# Substitutions in a nanobody designed against a Lachnospiraceae chemotaxis protein

The starting design is a 124-residue nanobody (VHH) modelled against a mostly helical site on a chemotaxis protein from a Lachnospiraceae bacterium. The target sequence may represent just one domain. Every structure and outcome here is a prediction, with no affinity measurements behind it.

Target sequence: MTTQDREFLDRINKYSEEVLKDIDPQTTHVSEQLNKLRPIMEELASELNMNIEDVFIKYMDLASEQGVEAENKYREDLGPDFDFKL

Starting design: QVQLQESGGGLVQTGGSLRLSCKASGRGASSYNMAWSRQAPGKQREFVASISWSGGLTYYSGSVKGRFTVSRDNAKETVYLQMNDLKPEDSAVYYCAATLLGLGLLDLDNYDYWGRGTQVTVSS

Backbone model:
Amino acid sequence: MTTQDREFLDRINKYSEEVLKDIDPQTTHVSEQLNKLRPIMEELASELNMNIEDVFIKYMDLASEQGVEAENKYREDLGPDFDFKL
Amino acid sequence: QVQLQESGGGLVQTGGSLRLSCKASGRGASSYNMAWSRQAPGKQREFVASISWSGGLTYYSGSVKGRFTVSRDNAKETVYLQMNDLKPEDSAVYYCAATLLGLGLLDLDNYDYWGRGTQVTVSS
Repeated sequence: MTTQDREFLDRINKYSEEVLKDIDPQTTHVSEQLNKLRPIMEELASELNMNIEDVFIKYMDLASEQGVEAENKYREDLGPDFDFKL
Repeated sequence: QVQLQESGGGLVQTGGSLRLSCKASGRGASSYNMAWSRQAPGKQREFVASISWSGGLTYYSGSVKGRFTVSRDNAKETVYLQMNDLKPEDSAVYYCAATLLGLGLLDLDNYDYWGRGTQVTVSS
């Protein structure tokens, strides 16, 4: 993992800890947790000149050894209409 | 890559206490979110507790809430599970697990690295 990749991951995970602080994950669906990360992913997409979907893919690749399977799991939970665009 | 090694399991009487340790070794070990799970013979693996990389978020299953406390010391690269008021149904092999994924921390499928486990046996 490169220094740039570590910084990318660290920014998302620091943001995640802040926005998930007041939720109970036993009662909060994974899709809702993921939606709370949207602002940091939009920020990184703008800074890196990337589509938000590619930011999500990069995050899953870096954060999980099961990157493709983890990405597919979360996409299935959110349904085919889920995207980060507006 | 991170390697995980649990210790502190053993035989204890009902109402007793144990403290489990999970030593995480490898580059970037303090960046991992960590979980404890357990598995008794003939049962499915069960989420017990999790703790975020900084220690700022902790979560517990309903069956252990109020009795167990997860904590971490990042200077020692170690996560702890303090188990109080132990019951025979707490008997299991306890596993430590790690992920860099910052959401779904109760979902054991999100954890990529696993220790070999430590046996906890609670006698009546």

Numbering runs sequentially along each chain, without an antibody scheme. The binder's CDR2 gathers around target E17, hydrogen bonding to it through S52, W53, S54 and the G56 backbone. In CDR3, binder L100 and L101 rest against target L9, Y59, M60, A63 and Y74, while the backbone of binder residues 100, 102 and 104 bonds to target N13, S16, Y59 and Q33. Binder Y59 and L106 lie against the target's P25 loop, and binder D112 and Y113 meet target E65.

Each variant is built on the working design, the best so far, and compared with it. Substitutions always refer to the binder.

## S54→G/D112→H

Binder S54 hydrogen bonds to target E17, while D112 lies against target S64 and E65 and bonds to the E65 backbone. The variant comes out behind in the prediction. G54 reaches E17 through its backbone, H112 keeps only S64, and the salt bridge from binder D107 to target K73 disappears. Losing polar side-chain contacts at either site could be responsible.

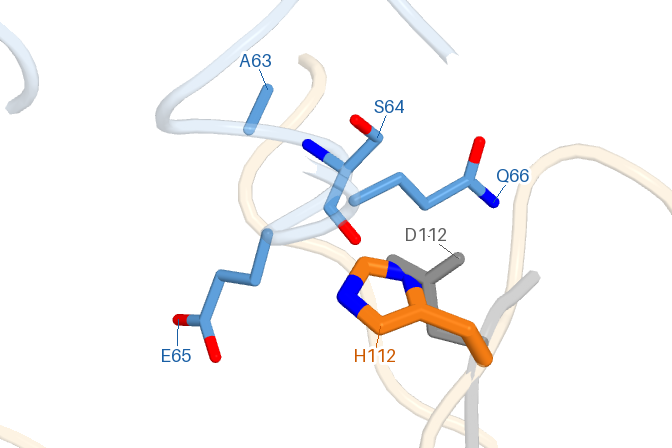
D112→H beside target S64 and E65, with the old side chain gray, the new one orange and target residues blue. Dashes in these pictures mark polar contacts in a single prediction; the text follows the consensus of the predictions, so the two can differ.

## L57→R/D112→N

Binder L57 rests against target E17, L20 and K21, and D112 sits at target S64 and E65. This pair comes out ahead in the prediction and becomes the working design. R57 forms a salt bridge with E17 while retaining L20 and K21. N112 bonds to the S64 backbone, and binder Y32 gains a hydrogen bond to E65. Removing a negative charge beside E65 plausibly helps, though neither substitution is tested alone.

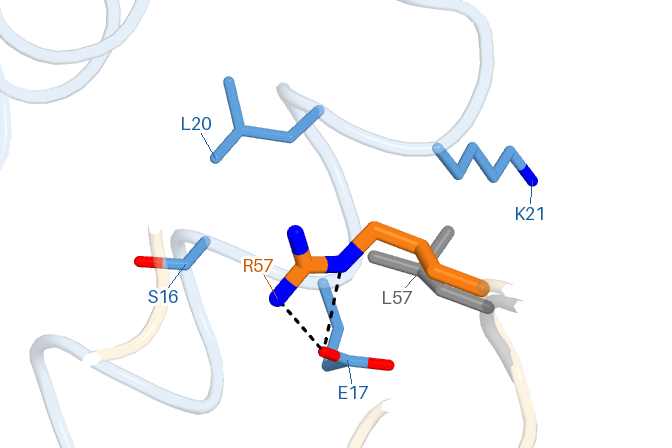
L57→R among target S16, E17, L20 and K21.

## Y32→N/G102→F

Binder Y32 hydrogen bonds to target E65, and the G102 backbone to target Y59. The prediction puts the variant far behind, with no reliable binding arrangement. Glycine lets a loop approach a helix closely, so a phenyl ring may not fit here. Asparagine may also be too short to reach E65.

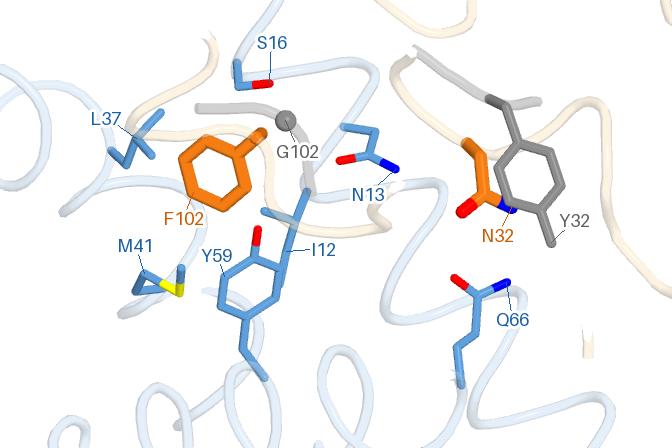
G102→F and Y32→N, with target N13, S16, Y59 and Q66.

## G56→Q/L100→M

Binder G56 only grazes target E17. L100 lies against target L9, A63 and E65, with a backbone hydrogen bond to N13. In the prediction, this variant falls behind. Q56 adds no real contact, and M100 keeps everything but E65. Flexible methionine may fill the site less snugly than branched leucine.

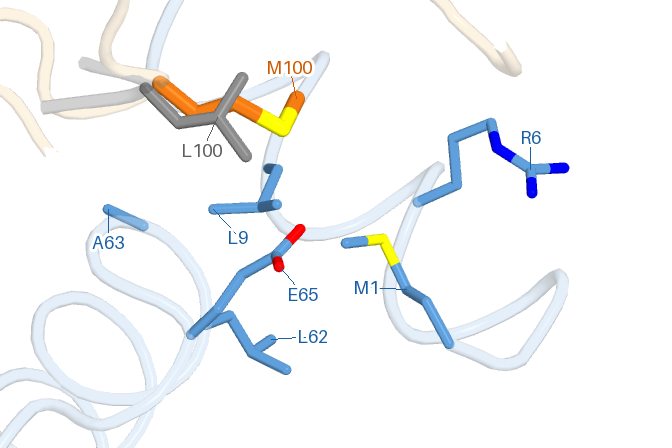
L100→M near target L9, A63 and E65.

## S54→Y/L106→P/N112→M

Binder S54 bonds to target E17, L106 covers target P25 and Q26, and N112 bonds to the target's S64 backbone. Together the substitutions come out far behind in the prediction, and the complex cannot be modelled with confidence. Tyrosine could crowd E17, proline could distort CDR3, and methionine cannot replace asparagine's side-chain hydrogen bond.

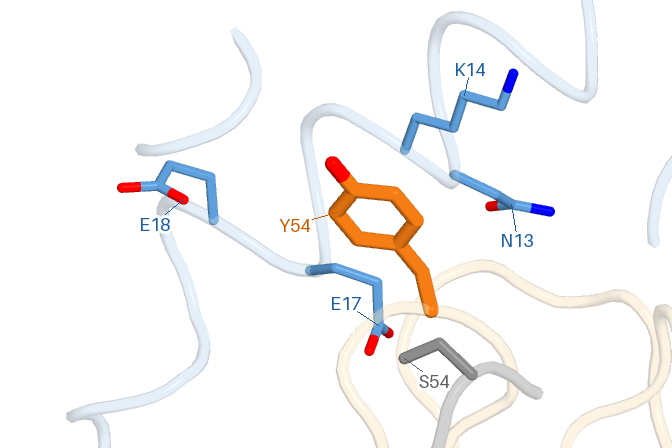
S54→Y near target K14 and E17, with the variant laid onto the earlier design's pose.

## S54→N/L100→D

The hydrogen bond from binder S54 to target E17 is again involved, along with L100's contacts at target L9, A63 and E65. The predicted result is far behind the working design. N54 touches E17 without bonding to it. D100 stays against L9 and A63 but loses E65, as does binder Y32. A carboxylate is probably costly between nonpolar side chains and near a glutamate.

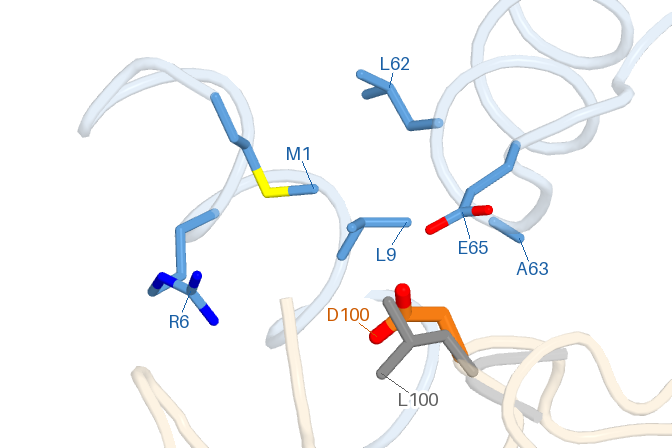
L100→D near target L9, A63 and E65.

## G56→A/L101→F

Binder G56 is at the edge of target E17, whereas L101 nestles among target Y59, M60, A63 and Y74. This combination trails by a wide margin in the prediction. A56 remains peripheral. F101 loses M60, and neighbouring binder L100 loses A63 and E65, suggesting that the larger ring shifts the loop.

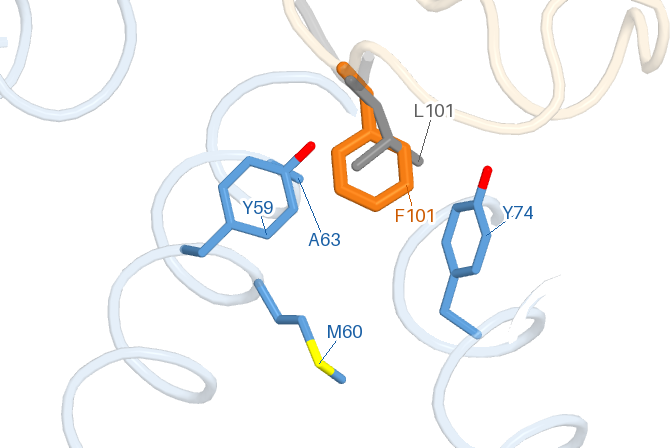
L101→F among target Y59, M60, A63 and Y74.

## L100→R/D107→G

Binder L100 occupies the patch at target L9 and A63, and D107 forms a salt bridge with target K73. The variant lands far behind in the prediction, without a trustworthy docked structure. Arginine brings a long, charged side chain to a largely nonpolar spot, while glycine removes the ion pair and may loosen the loop.

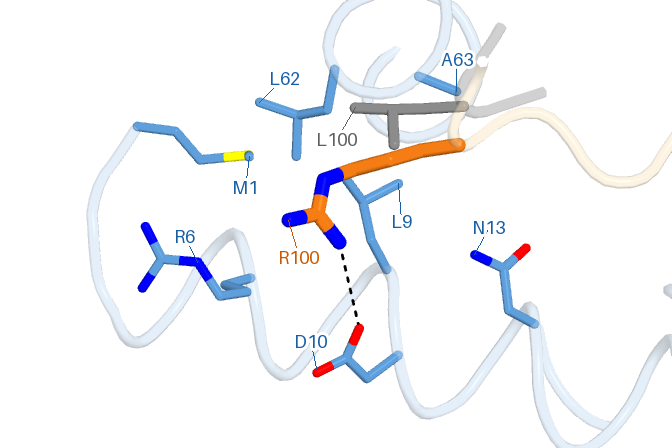
L100→R near target R6, L9, N13 and A63.

## Y59→D/L101→I

Binder Y59 rests against target P25, and L101 sits among target Y59, M60, A63 and Y74. The prediction places this pair well behind. Binder D59 still touches P25 but comes close to the like charge of target D24. I101 loses M60 and Y74. Both repulsion and isoleucine's different branching may contribute.

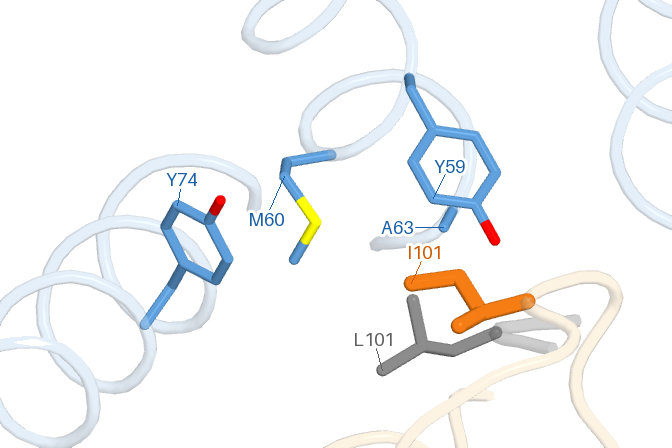
L101→I among target Y59, M60, A63 and Y74.

## L101→F/L106→P

These binder leucines meet separate patches, L101 around target A63 and Y74, and L106 at target P25 and Q26. Replacing both leaves the variant far behind in the prediction, with its placement uncertain. Each substitution has already appeared in a poorly performing variant, consistent with CDR3 being sensitive to side-chain shape and backbone constraint.

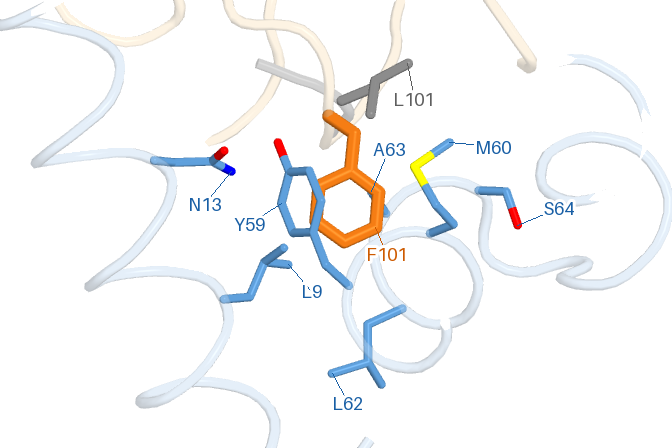
L101→F near target Y59, M60 and A63, with the variant laid onto the earlier design's pose.

## G102→K/L106→S

The binder's G102 backbone bonds to target Y59, and L106 covers target P25 and Q26. The variant comes out far behind in the prediction, and no dependable complex emerges. Lysine, like phenylalanine, may need more room than position 102 offers. Serine also removes nonpolar surface from the P25 contact.

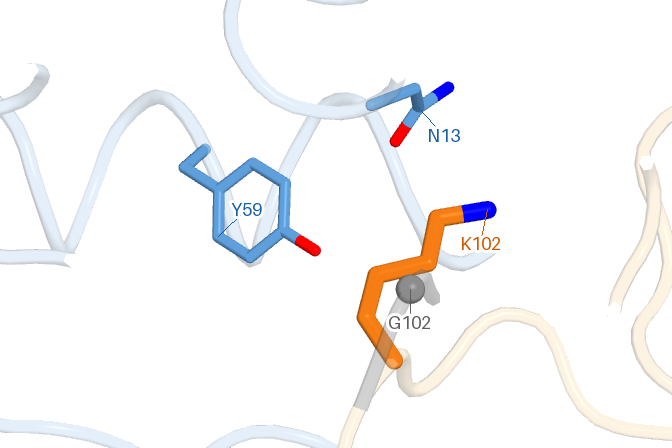
G102→K beside target N13 and Y59.

## S52→V/Y59→E/L100→M

Binder S52 bonds to target E17, binder Y59 touches target P25, and L100 contacts target L9, A63 and E65. In the prediction, the trio finishes a long way behind. V52 cannot hydrogen bond through its side chain, and binder R57 loses its E17 salt bridge. E59 puts negative charge near target D24, while M100 trades A63 and E65 for target M1. Any of these could be costly.

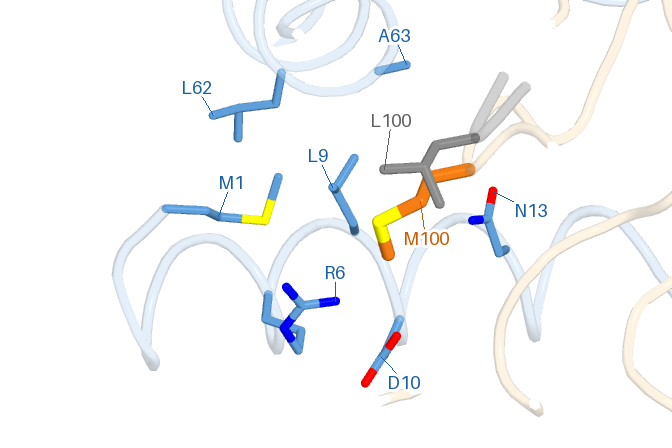
L100→M near target M1, L9, N13 and A63.

## S54→G/Y113→V

Binder S54 hydrogen bonds to target E17, and Y113 both touches and bonds to target E65. This variant drops far behind in the prediction. G54 offers only a backbone bond, and V113 has no consistent target contact. Removing a hydroxyl from beside each glutamate is a plausible cause.

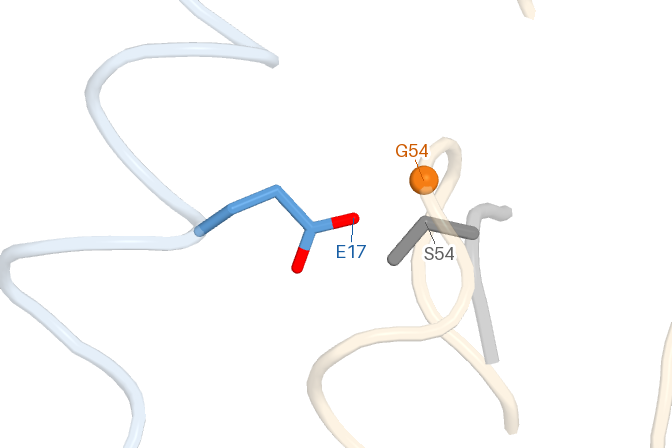
S54→G beside target E17.

## Y32→R/S54→T

Binder Y32 and S54 hydrogen bond to target E65 and E17, respectively. The prediction puts the variant about level with the working design, which stays unchanged. T54 preserves the E17 bond, as expected of another small hydroxyl residue. R32 forms a salt bridge with E65, but binder Y113 loses its bond there, so the gain and loss may cancel.

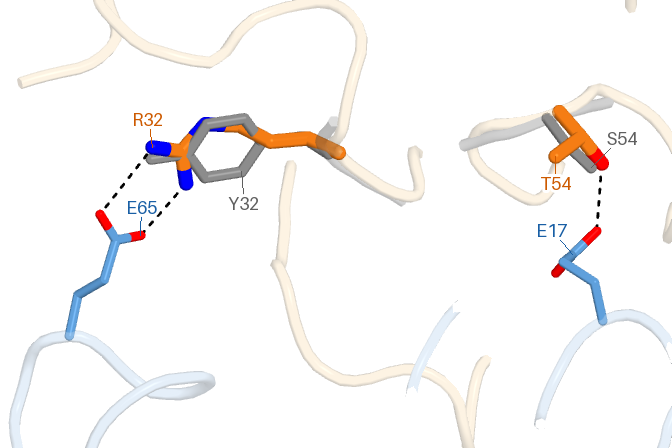
S54→T and Y32→R, with target E17 and E65.

## S52→A/L101→Q/Y113→R

Binder S52 bonds to target E17, L101 fills the patch around target A63, and Y113 engages target E65. The combination is far behind in the prediction and yields no convincing bound structure. Losing the serine hydroxyl and placing an amide in a hydrophobic patch are both likely costs. Arginine's own effect cannot be separated from them.

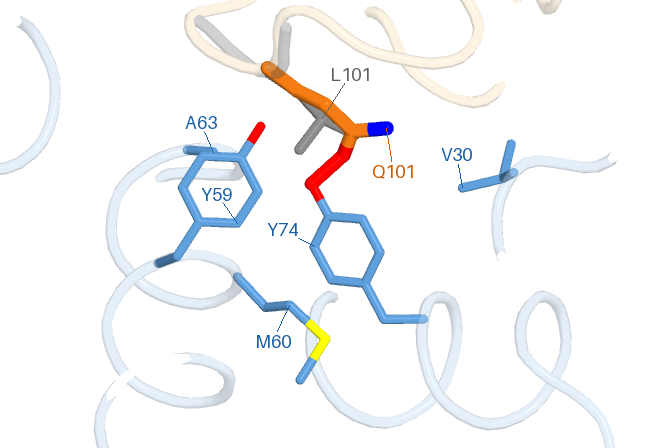
L101→Q among target Y59, M60, A63 and Y74.

## S31→T/L106→I

Binder S31 has no consistent target contact, and L106 lies against target P25 and Q26. These substitutions come out ahead in the prediction, and both enter the working design. T31 brushes target R6, while I106 keeps the same partners as leucine. The contacts change too little to explain the gain.

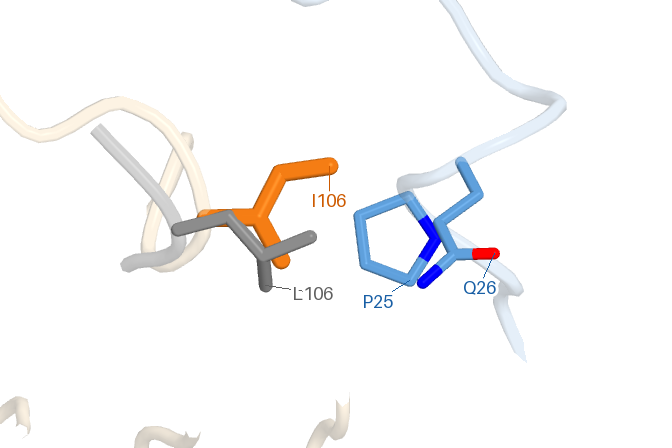
L106→I beside target P25 and Q26.

## S52→L/G56→S/Y59→F

Binder S52 bonds to target E17, G56 skims the same residue, and binder Y59 rests against target P25. The prediction leaves this variant far behind. F59 retains P25 and S56 gains a bond to E17, but L52 merely touches the glutamate and binder R57 loses its salt bridge. As with valine, a nonpolar residue at 52 seems to disturb the arrangement around E17.

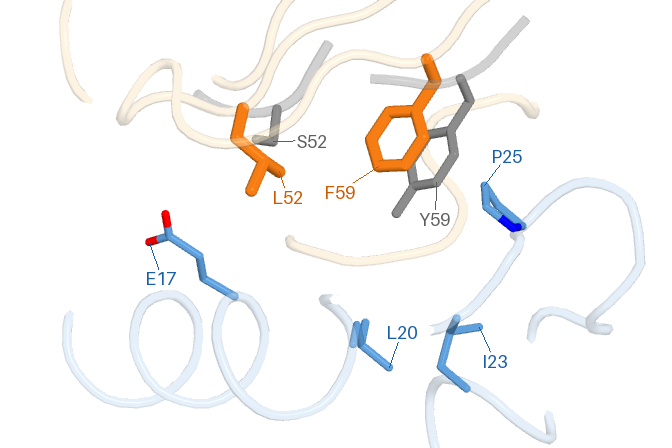
Y59→F and S52→L, with target E17, L20, I23 and P25.

## R57→L/G104→V/N110→D

Binder R57 pairs with target E17 and touches L20 and K21. The G104 backbone bonds to target Q33, and N110 has no stable contact. The variant moves ahead in the prediction, and all three substitutions are carried forward.

V104 keeps the Q33 bond and adds contact with target I23 and P25. The restored L57 lies against E17, L20 and K21 and bonds to E17 through its backbone, while binder Y59 gains a bond to target D24. D110 sits near the like charge of target D77. Added hydrophobic contact may outweigh that repulsion, though no substitution is isolated. The R57 salt bridge appears dispensable.

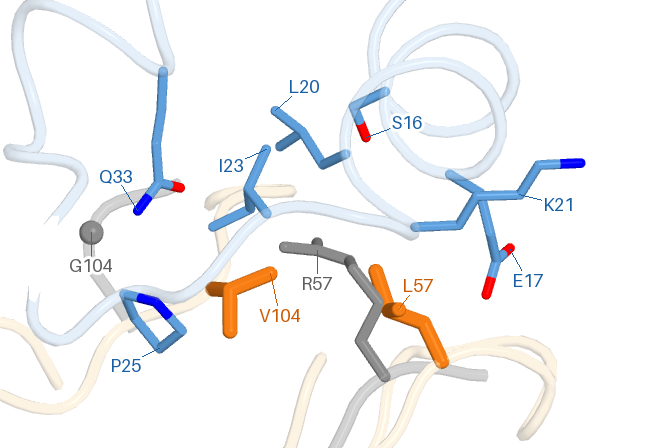
R57→L and G104→V, with target E17, L20, K21, I23, P25 and Q33.

## L101→N/Y113→D

Binder L101 contacts target Y59, A63 and Y74, and Y113 bonds to target E65. The pair comes out far behind in the prediction. N101 keeps A63 and hydrogen bonds to Y74 but loses target Y59, while D113 places its negative charge beside E65. The new bond probably cannot offset the lost hydrophobic contact and added repulsion.

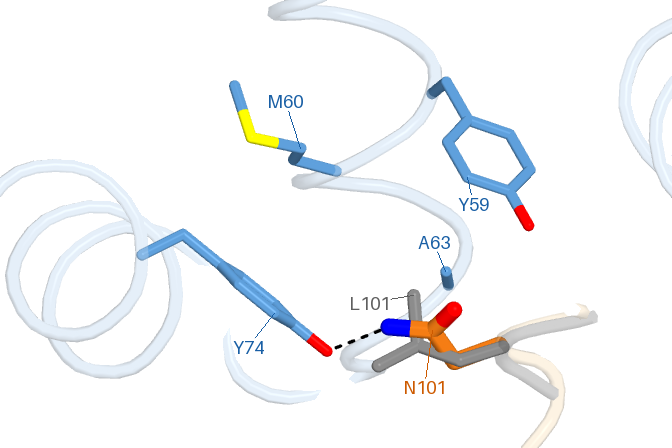
L101→N among target Y59, M60, A63 and Y74.

## The resulting design and what the target favors

The best design is the one produced by R57→L/G104→V/N110→D. It comes out far ahead of the start in the prediction, with a confidently modelled interface. Its net substitutions are S31→T/G104→V/L106→I/N110→D/D112→N, and binder T31 now hydrogen bonds to target R6.

Final design: QVQLQESGGGLVQTGGSLRLSCKASGRGASTYNMAWSRQAPGKQREFVASISWSGGLTYYSGSVKGRFTVSRDNAKETVYLQMNDLKPEDSAVYYCAATLLGLVLIDLDDYNYWGRGTQVTVSS

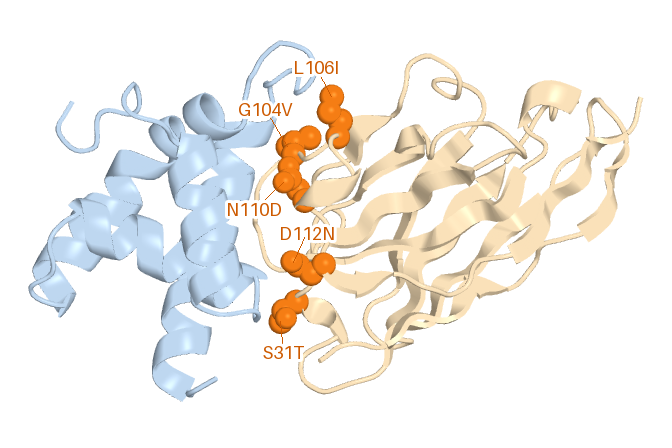
The whole final complex, with the target pale blue, the binder pale orange and side chains that differ from the start as orange spheres.

Because substitutions were always combined, preferences at individual positions are inferences. The predictions favor a hydrophobic CDR3 that keeps its backbone close to the target. That means leucine at binder 100 and 101 against the surface around target A63, and glycine at 102 beside target N13, S16 and Y59. Valine at 104 and isoleucine or leucine at 106 suit the target's P25 loop, as does tyrosine at binder 59.

The target's glutamates favor hydrogen-bond donors. Around target E17, these are serine at binder 52, tryptophan at 53 and serine or threonine at 54, with leucine or arginine accepted at 57. Around target E65, the predictions favor tyrosine at binder 113, tyrosine or arginine at 32, and neutral asparagine nearby at 112.

They disfavor polar, charged or differently shaped replacements at binder 100 and 101, bulk at 102, proline or serine at 106, and nonpolar residues at 52. Acidic side chains at binder 59 and 113, facing target D24 and E65, are also best avoided.